The starting design is a 122-residue nanobody modelled against the ribosomal silencing factor RsfS from Coriobacteriia.

Target sequence: MAVTSLELAKTAAIAADQKKAEDILVLDLTGLSDVCDYFVICTGGNARLADAIVDEVREKVTANCGVRPISTEGRDGLNWILIDYGSVVVHVFQPEVRSYYRLERLWADAPRIELDIEGAMTSEIPCADLPEDALAPAFELSEDDLVDNLPESVDPTE

Starting nanobody: QVQLQESGGGLVQAGGSLRLSCAVSGSIFRIYAMDWYRQAPGKQRELVASLLLPSVTKYADSVKGRFTITRDNAKNTVYLQMNSLKPEDTAVYYCHAILSEADNPDDLYDYWGQGTQVTVSS

All three binding loops meet the target. CDR1 forms salt bridges with target E73 and D76, CDR2 covers hydrophobic residues including target F39, L103 and W107, and CDR3 reaches target N79, Y100 and Y101. Each loop also touches target W80.

Residues belong to the nanobody unless marked as the target's, and numbering is sequential along each chain, not by an antibody scheme. Every structure here is predicted, and every binding outcome is computed from those structures rather than measured.

## Variant 1: Y32H/P105S

In the Y32H/P105S variant, the predicted bond with the target is weaker than in the starting design, which remains the current lead. Y32 rests against target W80 and L82, while P105 only grazes target G77. The variant cannot be placed reliably; lost tyrosine packing is a plausible cause, but neither substitution is isolated.

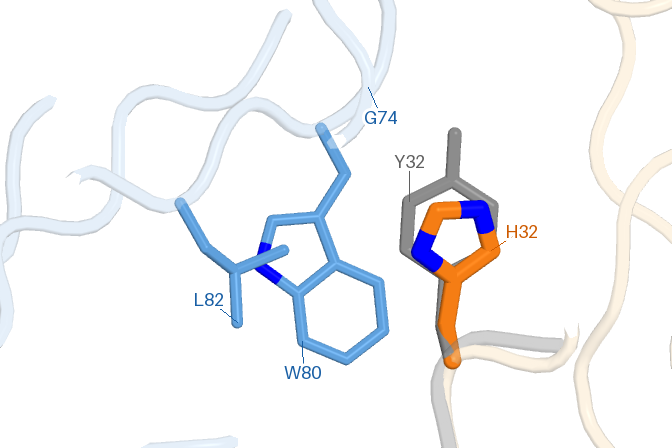
Y32H beside target G74, W80 and L82, with the old side chain gray, the new one orange and target residues blue. Here and below, any dashes link polar atoms that lie close in one sampled model; the discussion ignores those that don't recur across predictions.

## Variant 2: D107F

Predicted affinity after D107F stands about level with that of the current lead, and the substitution is not kept. D107, in CDR3, only brushes target N79, so there may be little to lose. Where the phenylalanine settles is uncertain.

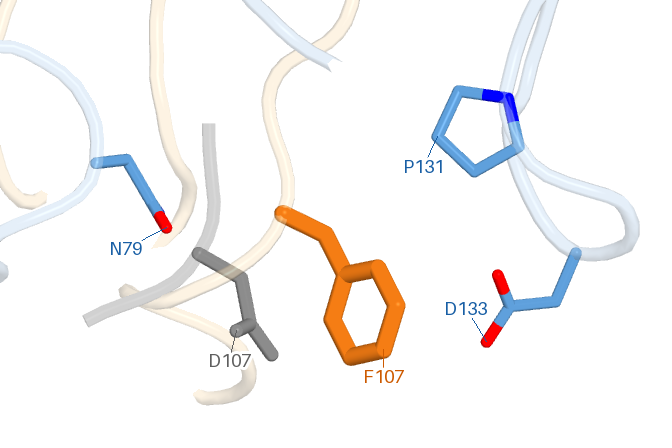
D107F with target N79, P131 and D133.

## Variant 3: A33P

A33P is predicted to favor complex formation and gives a new lead. This CDR1 position trades contact with target Y101 for target W80. As the nanobody shifts, Y32 gains a hydrogen bond to the target W80 backbone, R30 packs against target E73, and L52 leaves target F39 for target L82. The benefit may come from this broader reseating.

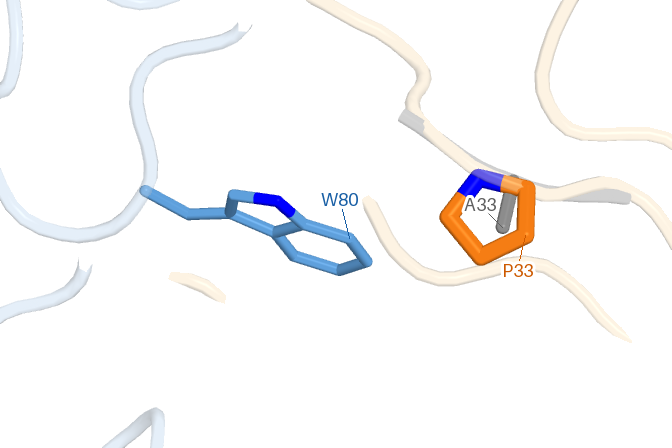
A33P beside target W80.

## Variant 4: L53F/S55N

With L53F/S55N, modelled binding is weaker than in the current lead, and both are dropped. In CDR2, L53 lies against target L82, D84 and V89, while S55 touches target V35 and makes a backbone hydrogen bond to target S33. Either larger side chain could crowd this region, though no dependable pose emerges to show it.

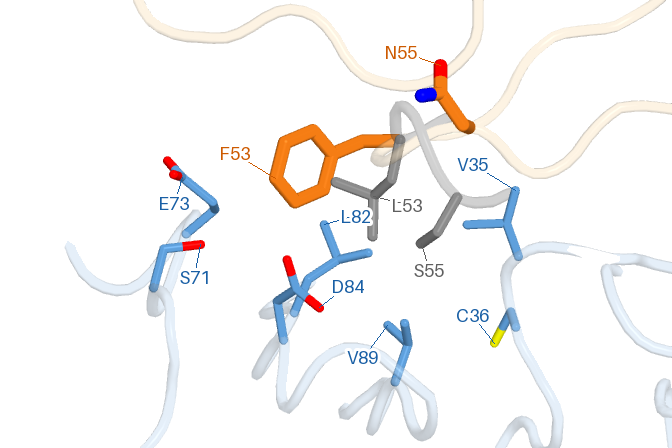
L53F/S55N among target V35, L82, D84 and V89.

## Variant 5: P33M/D106S

Computed affinity after P33M/D106S stands far above that of the current lead, and both are carried forward. M33 reaches target L106, where proline met target W80. S106 keeps the backbone hydrogen bond to target N79 and adds contact with target G77.

In the shifted pose, L52 regains target F39 and L103 and P54 meets target D84, although the Y32 hydrogen bond and some other CDR2 packing lapse. Better hydrophobic fit and removal of a negative charge near target D76 could each contribute.

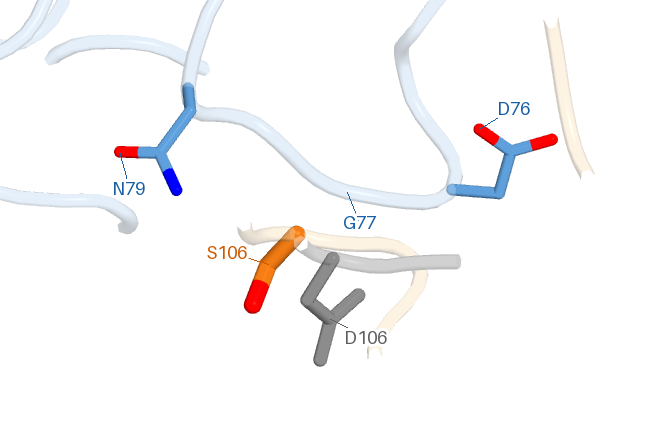
D106S with target D76, G77 and N79.

## Variant 6: F29S

F29S is expected to favor complex formation and joins the current lead. Phenylalanine merely leans on target D76, whereas serine hydrogen-bonds to it, and a hydroxyl is probably the better partner for a carboxylate. The accompanying shift also brings P105 against target D76 and lets D110 hydrogen-bond to target Y101.

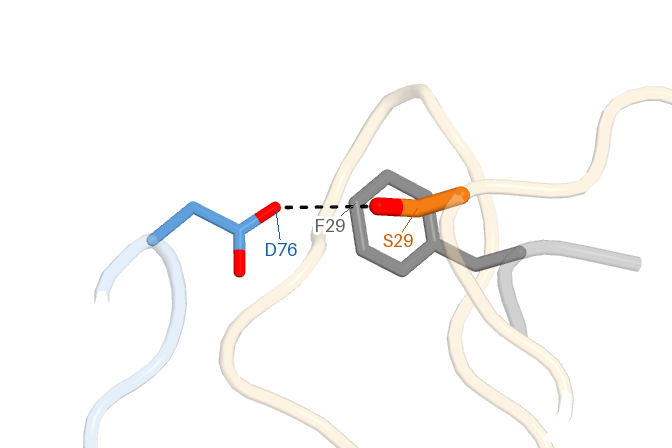
F29S beside target D76.

## Variant 7: M33D

In the M33D variant, predicted binding is far weaker than in the current lead, so methionine stays. M33 packs against target L106, while the aspartate variant has no well-defined placement. Alanine, proline and methionine are all accommodated here, suggesting that the penalty comes from putting a charge in nonpolar surroundings.

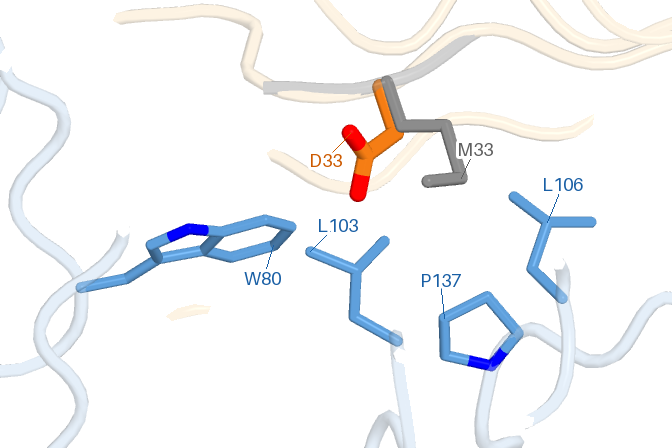
M33D with target W80, L103 and L106.

## Variant 8: P54V/S106D

Modelled affinity after P54V/S106D is roughly level with that of the current lead, which is retained. V54 keeps proline's contacts with target D84 and V89 and adds target L82. D106 holds the backbone hydrogen bond to target N79 but loses target G77, and S29 and P105 disengage from target D76. Gains and losses may cancel, or both substitutions may matter little.

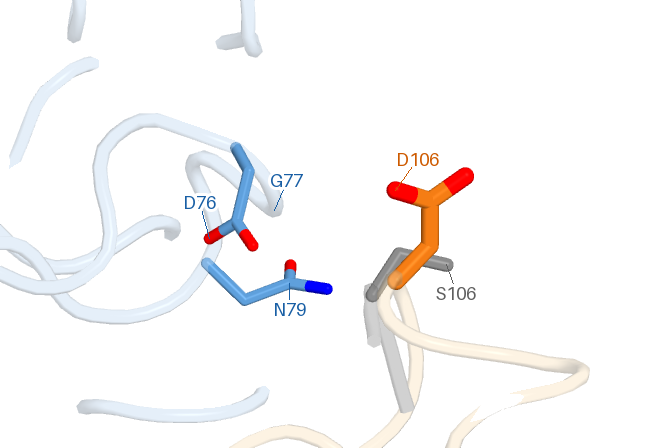
S106D with target D76, G77 and N79.

## Variant 9: I98Y

I98Y is predicted to leave complex formation essentially unaffected and is not adopted. Isoleucine at this CDR3 position contacts target Y101, and tyrosine extends to target W80 and Y100 as well. M33 and W112 also gain contacts, but L108 and D110 lose their hold on target Y101. The ring appears to redistribute interactions without a net benefit.

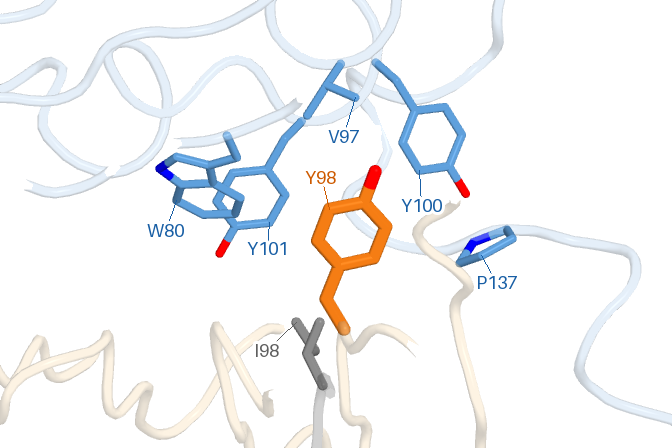
I98Y among target W80, V97, Y100 and Y101.

## Variant 10: Y32F

In the Y32F variant, the computed bond with the target is weaker than in the current lead, so tyrosine stays. In that lead, Y32 again hydrogen-bonds to the target W80 backbone. Phenylalanine preserves the packing against target W80 and L82 and adds target G74, but cannot make this bond. The missing hydroxyl is the likeliest explanation.

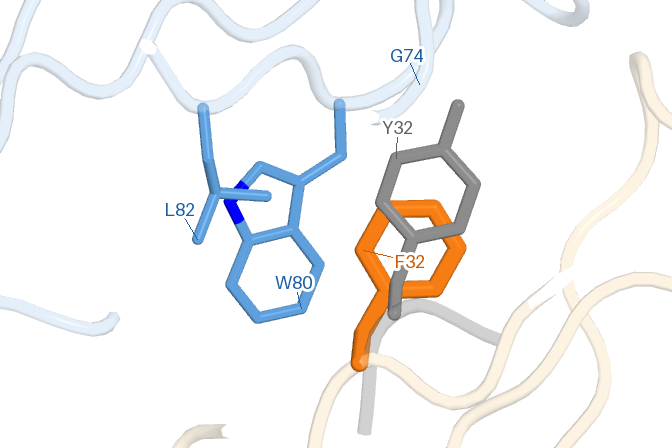
Y32F beside target G74, W80 and L82.

## Variant 11: S50K

Predicted affinity after S50K falls far below that of the current lead, and the substitution is discarded. S50, in CDR2, makes only glancing contact with target L106, and the variant gives no trustworthy pose. A long, charged side chain may find neither room nor a partner beside this leucine.

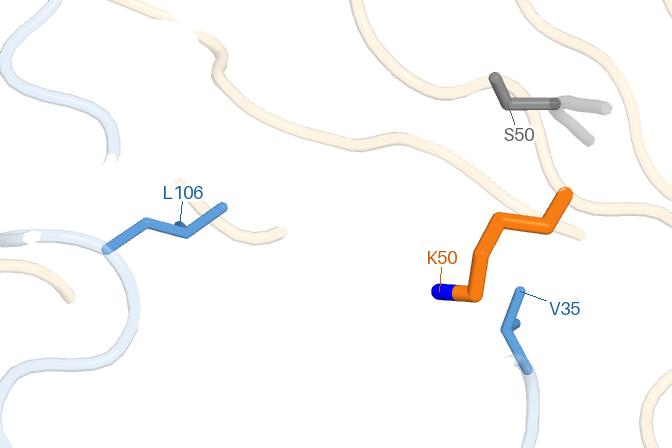
S50K with target V35 and L106.

## Variant 12: L52Y/Y59R

L52Y/Y59R is expected to strongly disfavor complex formation, and neither is kept. L52 nestles among target F39, W80, H91 and L103. Tyrosine retains only the last, moving toward target L106 and W107 and hydrogen-bonding to the latter. Position 59 makes no consistent target contact with either side chain. Withdrawal from the hydrophobic cluster is a reasonable explanation, although an indirect effect of Y59R cannot be excluded.

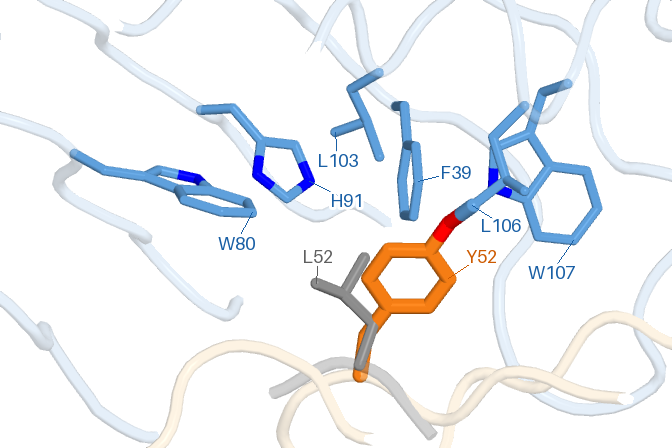
L52Y among target F39, W80, H91, L103, L106 and W107.

## Variant 13: Y32E/P105L

With Y32E/P105L, modelled binding is far weaker than in the current lead, which stands. The pair removes the ring and hydroxyl that engage target W80, along with the proline resting on target D76. The new contacts cannot be assigned with confidence. Losing Y32 fits the earlier results at that position, but P105L may share the responsibility.

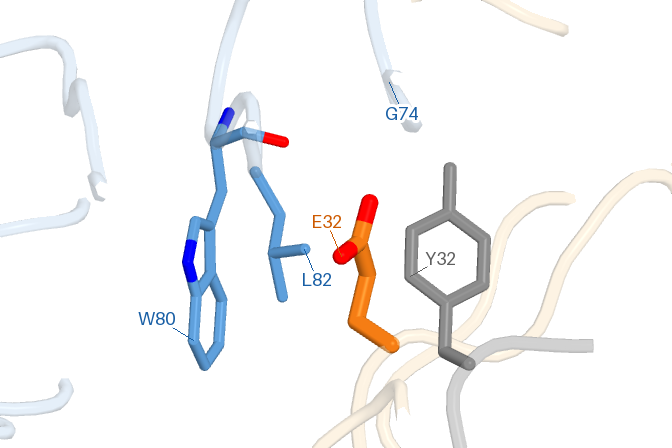
Y32E beside target G74, W80 and L82.

## Variant 14: L53F

Computed affinity after L53F alone stands about level with that of the current lead, and leucine is retained. L53 now contacts target E73 and L82, whereas phenylalanine only skims target L82, so that packing seems dispensable. This points toward S55N as the liability in variant 4, although the surrounding design has since changed.

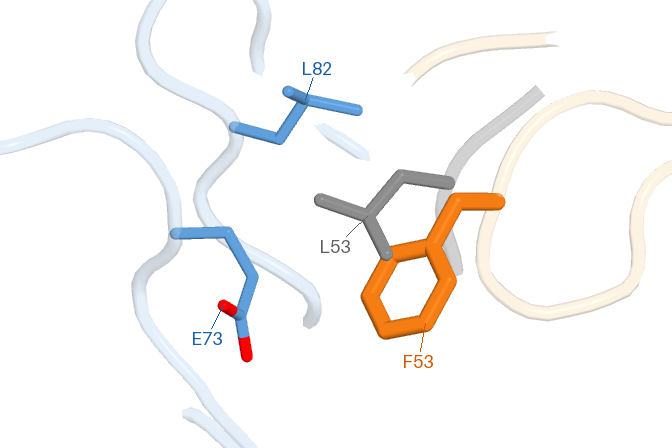
L53F with target E73 and L82.

## Variant 15: I98V/D107P

I98V/D107P is predicted to favor complex formation, and both are kept. V98 preserves the contact with target Y101, and P107 lightly touches target N79, where D107 had no persistent partner. Neighboring S106 exchanges its packing against target G77 for a hydrogen bond to that residue's backbone, and gains another to target N79. Proline may shape CDR3 for these bonds, but the two substitutions are not tested separately.

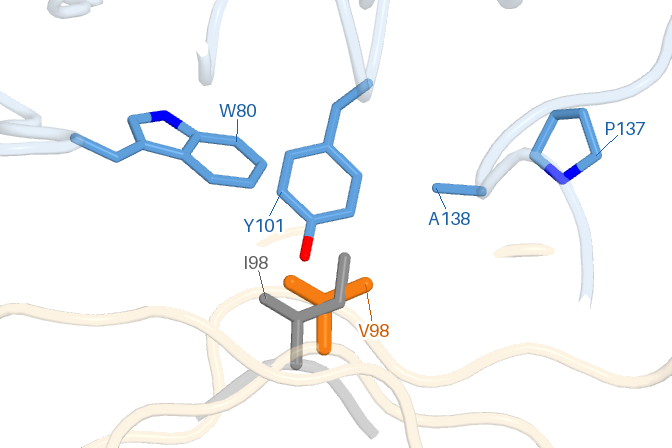
I98V with target W80, Y101, P137 and A138.

## What the target asks of a binder

The best design overall carries F29S/A33M/I98V/D106S/D107P. Its interface is confidently modelled, and its predicted binding is far stronger than that of the starting nanobody.

Final sequence: QVQLQESGGGLVQAGGSLRLSCAVSGSISRIYMMDWYRQAPGKQRELVASLLLPSVTKYADSVKGRFTITRDNAKNTVYLQMNSLKPEDTAVYYCHAVLSEADNPSPLYDYWGQGTQVTVSS

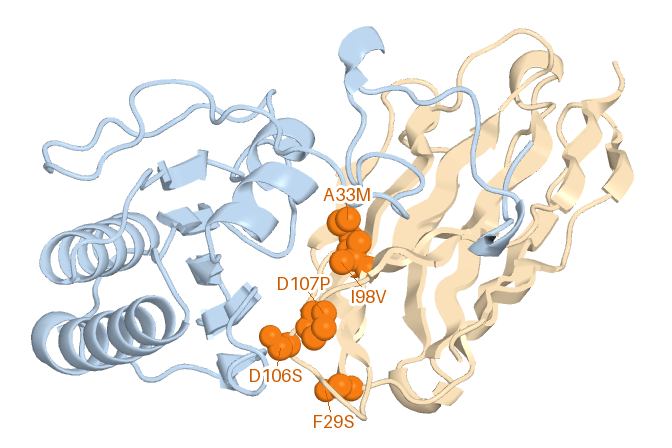
The final complex, with the target pale blue, the nanobody pale orange and side chains that differ from the start as orange spheres.

The predictions favor a hydrophobic center built around target W80. Tyrosine suits position 32, where it offers both a ring and a hydrogen bond to the target backbone. Aliphatic L52, V56 and L108 cover the surrounding nonpolar surface, and a modest side chain at 98 suffices for target Y101. Position 33 is best kept nonpolar, although M33 is not among the final design's steady contacts.

Around this center, the favored designs match the target's polar groups. S29 offers a hydroxyl to target D76, R30 pairs with target E73 and D76, and K58 pairs with target D109. S106, beside P107, hydrogen-bonds to target G77 and N79, and D110 to target Y100 and Y101. The roles of R30, V56, K58, L108 and D110 rest on modelled contacts alone, since none is varied.

The predictions argue against aspartate at 33, lysine at 50 and replacement of Y32, and more tentatively against larger residues at 52 and 55. Added aromatic bulk at 53, 98 or 107 brings no predicted gain.